Client: The target is the growth inhibitor PemK. What kind of site does it offer my 92-residue minibinder?

Target sequence: MTISRGDIVEVNFLLPNGDFKPHPVIVLSDTLIQEIDNCFICTMITSKEIDDEASFHLTDNMFSKPPKKKCQVRCQLLTFVPEKQMIRKISSLKKTYVDKIALKVFQTCLSDISDNE

Starting binder: SEEEEIKKIVSKMSLGDKKLVALLGLMGAHMLMQKALQDPSVSKEEVLEILTKILLTARVVASSTDDKLVKFNLSEIEEYYSSFKRKFFDNQ

Folding the sequences together gives this model.
Amino acid sequence: MTISRGDIVEVNFLLPNGDFKPHPVIVLSDTLIQEIDNCFICTMITSKEIDDEASFHLTDNMFSKPPKKKCQVRCQLLTFVPEKQMIRKISSLKKTYVDKIALKVFQTCLSDISDNE
Amino acid sequence: SEEEEIKKIVSKMSLGDKKLVALLGLMGAHMLMQKALQDPSVSKEEVLEILTKILLTARVVASSTDDKLVKFNLSEIEEYYSSFKRKFFDNQ
Repeated sequence: MTISRGDIVEVNFLLPNGDFKPHPVIVLSDTLIQEIDNCFICTMITSKEIDDEASFHLTDNMFSKPPKKKCQVRCQLLTFVPEKQMIRKISSLKKTYVDKIALKVFQTCLSDISDNE
Repeated sequence: SEEEEIKKIVSKMSLGDKKLVALLGLMGAHMLMQKALQDPSVSKEEVLEILTKILLTARVVASSTDDKLVKFNLSEIEEYYSSFKRKFFDNQ
């Protein structure tokens, strides 16, 4: 199954406690990474009511198939996941919002700018 | 010592560099644990050695900054490490 940047997929994620648990993620890598390394780069989605500097709150208009529960992207939880651990495609986000999420992930995880304040 | 050498390097790092090292440490811990669980031929002793180095580095990086995300990534690395040891080296 081919997964594209902007897809929301359920993955069998290895938690730090050693257990695997199905969890939704937003795919941020393009298909080249999937073809070369058999993995994709993603960040976690949660329905928990958290509002901090790493939150990107999602609204229905951003999705191809809106969820019933409010959810957010956790922009600090950047990771990579082997392709084998993908369970299914759930939905996708419109490109402009994927780009905004990717920028916030960069700002949160990889830059000095957000901490110089 | 190894820790002192790491401290010297870390003292020269930007916050962006510290965030990157903590993020890569967490991704590495996640991947190593995953590989060890899925491939019985993987040396658990070698994985533990690598995880120990990842953890040492992450501790030094996290102690050098008040950044919440760096400290969060350390706590996750610590949990991957303790879970790995418990699963493969301690059955108690």

Consultant: The site includes hydrophobic strand residues, among them the target's F13, L14 and F80, and a loop carrying its acidic D112 and D115. The binder faces them mainly with helices 2 and 4. Every structure and outcome here is computed, with no experiment to confirm it.

Client: The first candidate is L20M, in binder helix 2, where leucine rests against the target's L110. What happens?

Consultant: Computed binding stays about level, so the starting design stands. Methionine meets the same L110, suggesting that either hydrophobic side chain serves.

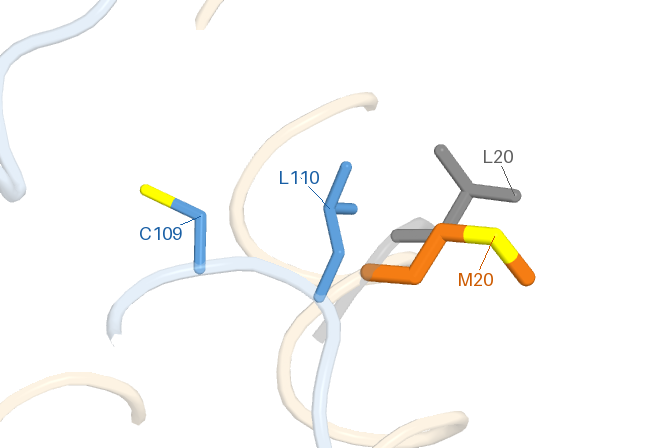
L20M beside target C109 and L110, with the old side chain gray, the new one orange and target residues blue. Dashes in these pictures mark polar contacts in a single prediction; some don't hold up in repeat predictions, and the text doesn't count them.

Client: What about S14N with E76Y? The loop serine only grazes target D112, as the helix 4 glutamate does target P16.

Consultant: The prediction hardly moves, and neither swap is kept. Asparagine remains at the margin. Tyrosine reaches target L77, and binder H30 gains a hydrogen bond to target T79, but these contacts bring no clear benefit.

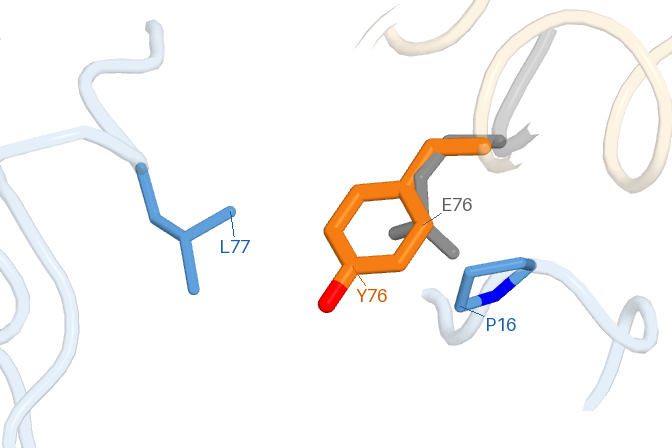
E76Y with target P16 and L77.

Client: And H30F with Q34M, both in helix 2? Histidine lies against target F13 and L14, while glutamine touches target P82 and hydrogen-bonds to Q85.

Consultant: The calculation strongly disfavors the pair. The binder cannot be placed reliably, so there are no new contacts to interpret. Lost polar groups or a poorly fitting ring might be responsible, but neither swap can be singled out.

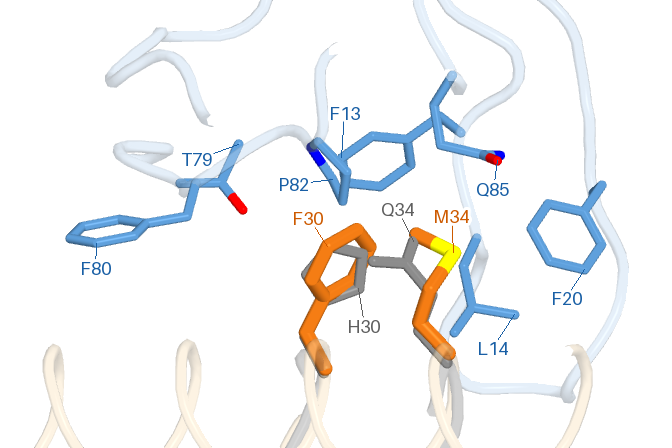
H30F and Q34M among target F13, L14, F80, P82 and Q85.

Client: Suppose H30N alone replaces that histidine beside target F13 and L14?

Consultant: It comes out about even and is not adopted. Asparagine hydrogen-bonds to the backbone of target L14, and binder Q38 gains a bond to target K84. These polar contacts may offset the lost ring packing.

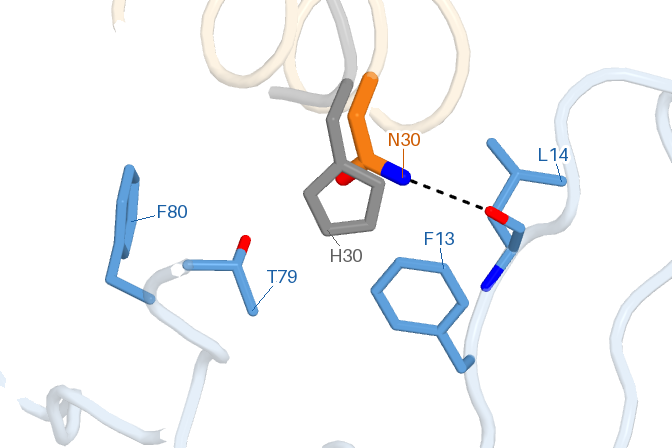
H30N near target F13, L14, T79 and F80.

Client: How does E76W do, replacing the glutamate that just brushes target P16?

Consultant: Computed binding goes up, making this the best design so far. Tryptophan settles against target F13, P16 and L77. Binder H30 also bonds to target T79, while binder Q34 leaves target P82. The broad ring probably covers a hydrophobic patch that a charged glutamate suits poorly. Later candidates carry W76.

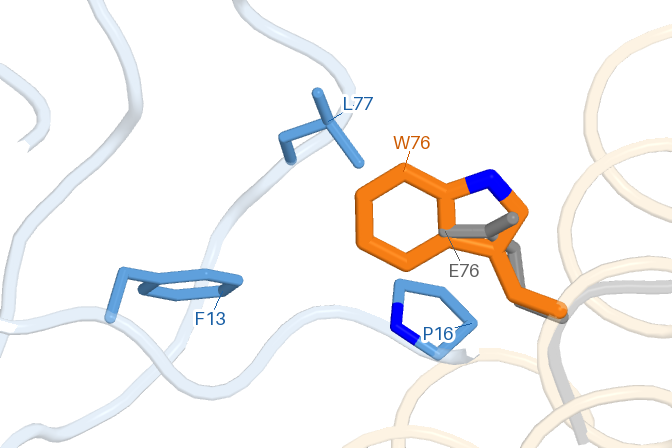
E76W with target F13, P16 and L77.

Client: Next is K19Y with M33Y, in helix 2. Lysine hydrogen-bonds to the backbone of target T108, S111 and I113 and touches C109; methionine contacts target L14.

Consultant: That candidate falls far behind in the prediction. Y19 lies against target T108 and C109 but bonds to the backbone of target Q76 instead, while Y33 touches target L14 and G18. Lysine's ammonium group suits clustered backbone carbonyls, so its loss is a plausible cause, though M33Y may contribute.

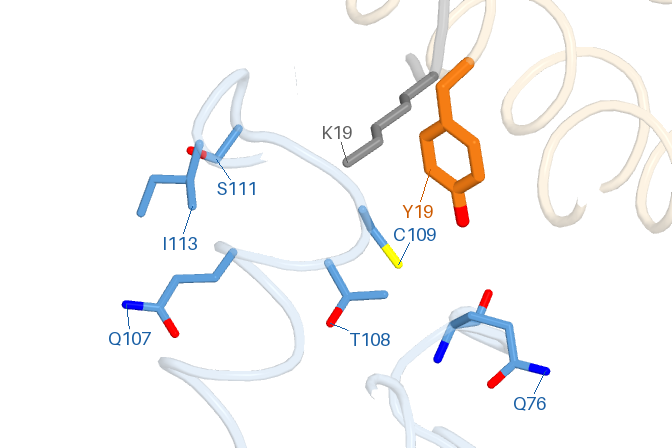
K19Y amid target Q76, T108, C109, S111 and I113.

Client: What if K19M replaces that backbone-binding lysine, and L15V shortens the helix 2 leucine touching target D112 and S114?

Consultant: It is predicted to bind much worse. Valine has no lasting target contact, methionine touches target Q76, and binder W76 loses target L77. Methionine is long like lysine but its side chain cannot donate hydrogen bonds, which may matter alongside the lost leucine packing.

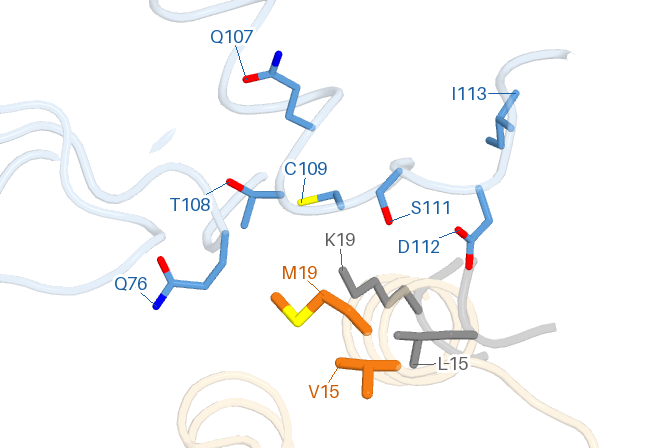
K19M and L15V with target Q76, T108, S111, D112 and I113.

Client: And K19R alone, at the same stretch of target backbone from T108 to I113?

Consultant: The calculation finds little difference, so lysine stays. Arginine keeps the bond to target T108, leans on I113 and forms a salt bridge with target E53, though binder G16 loses its bond to target D112. A positively charged hydrogen-bond donor seems to be what this position needs.

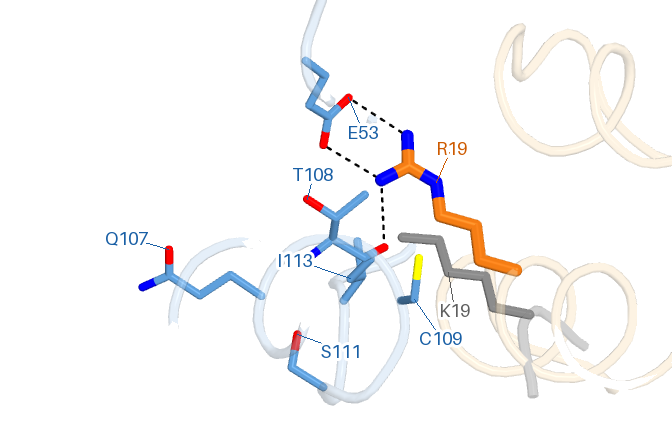
K19R with target E53, T108, S111 and I113.

Client: What does W76R do, where tryptophan covers target F13, P16 and L77?

Consultant: Computed binding drops sharply. Arginine only skims those residues, and new hydrogen bonds from a binder loop to target D115 and N116 do not compensate. The patch apparently prefers a large hydrophobic ring to either charge.

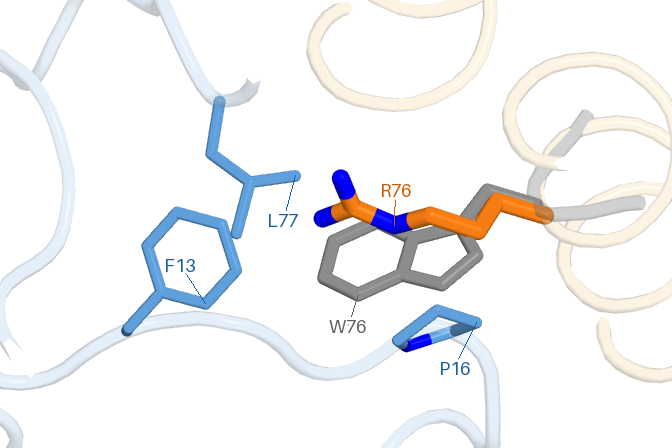
W76R beside target F13, P16 and L77.

Client: Now G16R with S83Q. The helix 2 glycine bonds through its backbone to target D112, and the helix 4 serine bonds to the backbone of target P16 and N17.

Consultant: This pair is heavily disfavored by the calculation. Arginine lies against target L110 and S111, and glutamine against target N17, but the original hydrogen bonds are gone. Either swap could account for the decline.

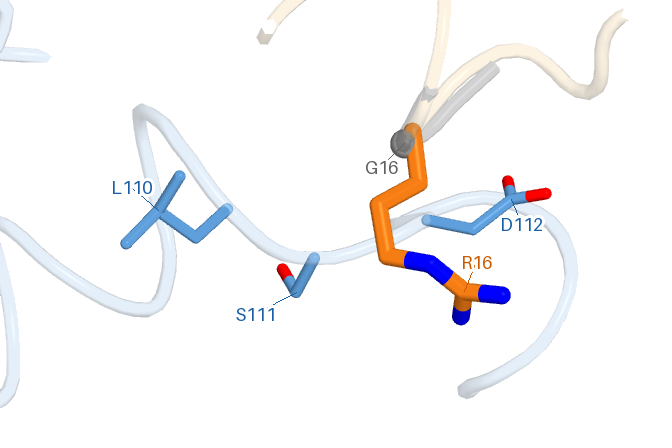
G16R near target L110, S111 and D112.

Client: How about G16Y by itself, again replacing the glycine bonded to target D112?

Consultant: Predicted binding is essentially unchanged, and glycine is retained. Tyrosine also rests on target L110 and S111 without the D112 bond. Bulk here seems tolerable, so the previous drop more likely reflects arginine's charge, S83Q or both.

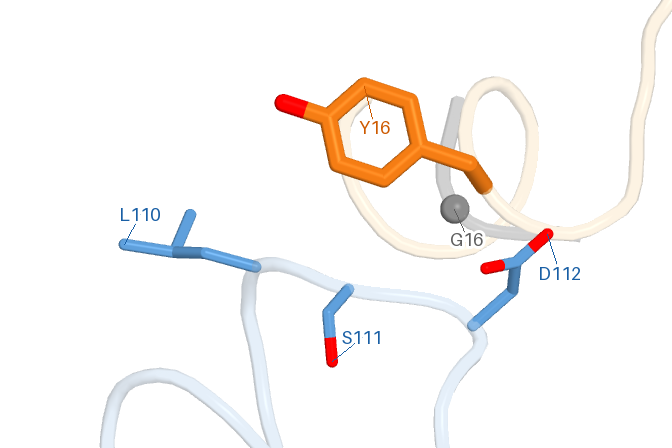
G16Y near target L110, S111 and D112.

Client: What happens with Y80N in helix 4? Tyrosine hydrogen-bonds to the backbone of target L14 and lies along target L14, L15 and P16.

Consultant: Computed binding goes down steeply, and no dependable bound arrangement emerges. Asparagine is probably too short to supply both the ring's packing and the hydroxyl's reach to the backbone.

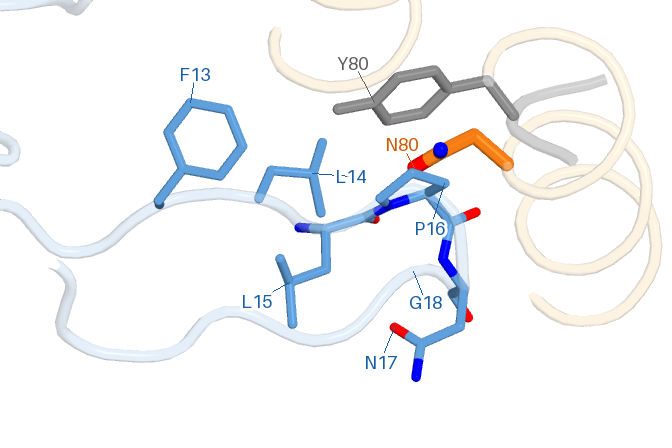
Y80N laid onto the earlier design's pose, with target L14, L15 and P16.

Client: Consider H30N with F72L. Histidine now bonds to target T79 as well as touching F13 and L14; the helix 4 phenylalanine contacts target Q76 and L77.

Consultant: The pair comes out behind in the prediction. Asparagine again bonds to the backbone of target L14, while leucine keeps target Q76 but loses L77. Since H30N alone is neutral, F72L is the likelier cause, although that comparison comes from a binder without W76.

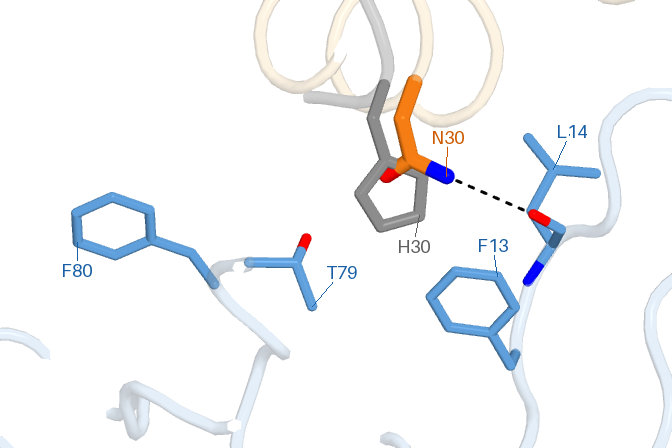
H30N with target F13, L14, T79 and F80.

Client: And Q34L with D67E? Glutamine touches target L14 and bonds to Q85, while the loop aspartate scarcely reaches target S114.

Consultant: It is predicted to bind better, and both swaps join W76 in the best design so far. Leucine nestles among target L14, F20, P82 and Q85. Glutamate hydrogen-bonds to target S114 and the backbone of D115, despite the nearby like charge, and the backbones of binder K68 and L69 also bond to D115. Fuller hydrophobic packing and glutamate's longer reach may both help, but their shares cannot be separated.

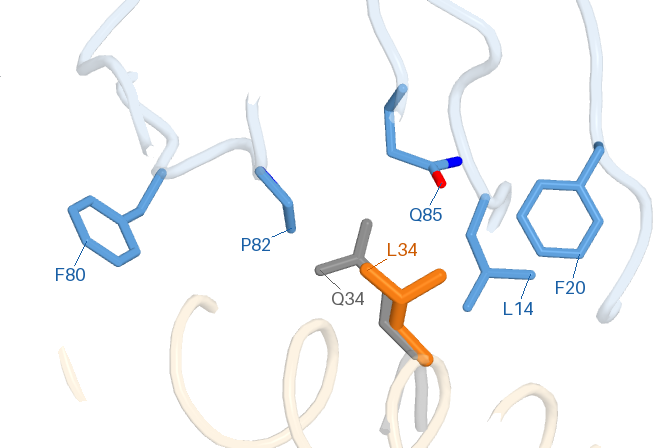
Q34L among target L14, F20, P82 and Q85.

Client: Does M33I matter, given methionine's contact with target L14?

Consultant: It roughly ties in the calculation, so methionine remains. Isoleucine touches the same L14, suggesting some freedom in hydrophobic shape, though binder S83 loses its bond to target N17.

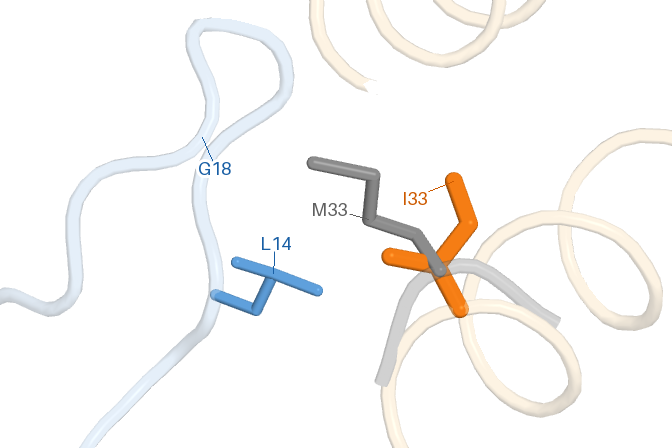
M33I beside target L14 and G18.

Client: What of K19D with E67S? Lysine holds the backbone of target T108, S111 and I113, and glutamate bonds to target S114 and D115.

Consultant: The prediction puts it far behind, with no trustworthy placement of the binder. A short, negative aspartate should suit backbone carbonyls poorly, and serine may not span glutamate's distance, but both explanations are inferences.

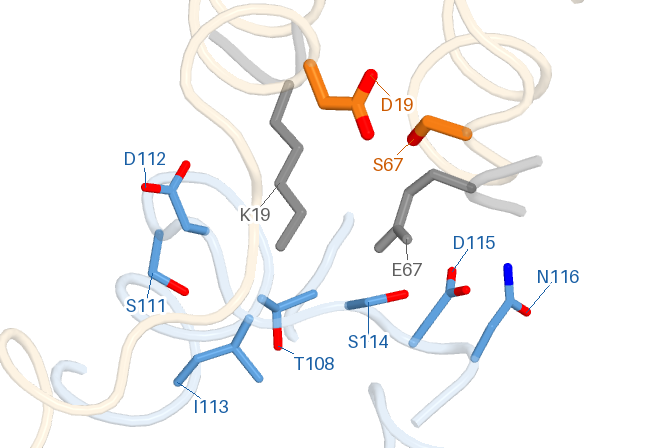
K19D and E67S laid onto the earlier design's pose, with target T108, S111, I113, S114 and D115.

Client: Then K19N at that same backbone site, together with L69F? This helix 4 leucine touches target Q76 and T108, and its backbone bonds to target D115.

Consultant: Computed binding falls a long way. Asparagine hardly reaches target C109 and S111, phenylalanine sits against target Q76 and C109, and binder E67 loses its hydrogen bonds. Asparagine probably lacks the necessary length and charge, while the larger ring may disturb the neighboring loop.

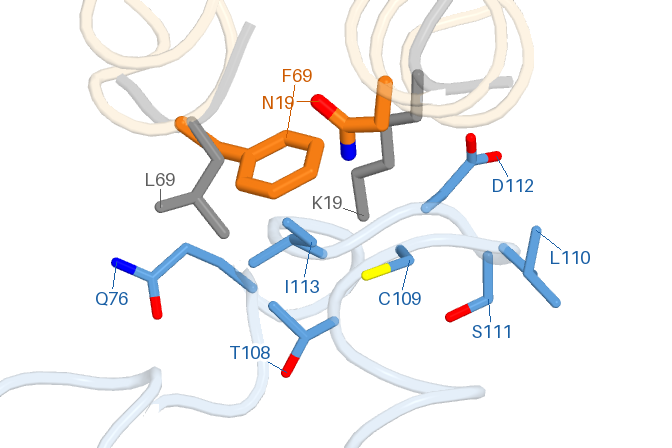
K19N and L69F with target Q76, T108, C109 and S111.

Client: How does S83H fare, replacing the serine bonded to the backbone of target P16 and N17?

Consultant: It is disfavored by the calculation. Histidine keeps the bond to target N17 and touches G18, but loses the bond to P16. A small hydroxyl seems to fit this loop better, consistent with the candidate containing S83Q.

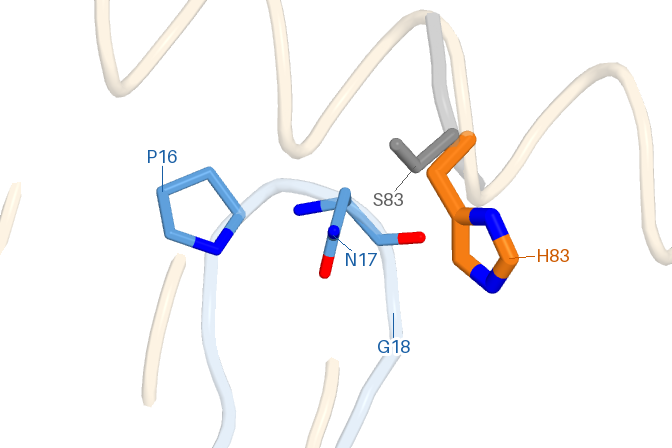
S83H beside target P16, N17 and G18.

Client: And L15F with E79D? The binder's leucine contacts target D112 and S114, and its helix 4 glutamate lies against target P16 and N17.

Consultant: This candidate is predicted to bind far worse. Its position on the target is too uncertain for contacts to explain why, and neither swap appears alone.

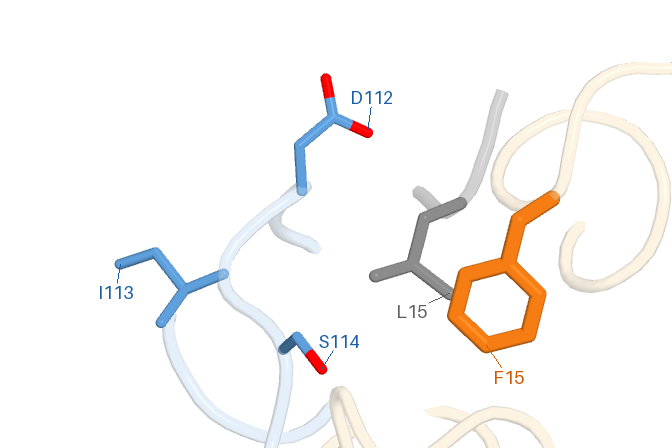
L15F laid onto the earlier design's pose, with target D112, I113 and S114.

Client: Which design is best overall?

Consultant: The one carrying E76W, Q34L and D67E. It comes out far ahead of the start in the prediction, and its interface is modelled with confidence.

Final binder: SEEEEIKKIVSKMSLGDKKLVALLGLMGAHMLMLKALQDPSVSKEEVLEILTKILLTARVVASSTDEKLVKFNLSWIEEYYSSFKRKFFDNQ

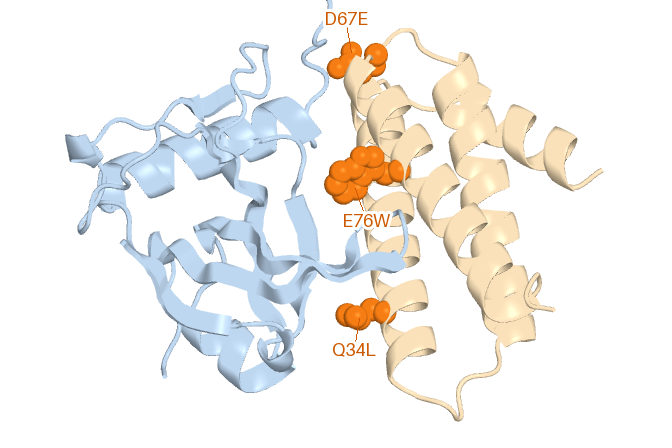
The whole final complex, with the target pale blue, the binder pale orange and the side chains changed by Q34L, D67E and E76W as orange spheres.

Client: So what does this target want from a binder?

Consultant: The predictions favor hydrophobic cover combined with hydrogen bonds to the target's backbone. On binder helix 4, that means tryptophan at 76 over target F13, P16 and L77, tyrosine at 80 along target L14 to P16, a small serine at 83 and probably phenylalanine at 72. On helix 2, they favor a long, positive donor at 19, either lysine or arginine. Leucine at 34 and glutamate at loop position 67 are favored as a pair.

The binder has some latitude at 16, 20, 30 and 33, where tyrosine, methionine, asparagine and isoleucine, respectively, change little. The calculations argue against charge at 76, a short polar residue at 80 and bulk at 83. They also disfavor every candidate lacking the positive charge at 19, though each of those carries a second swap.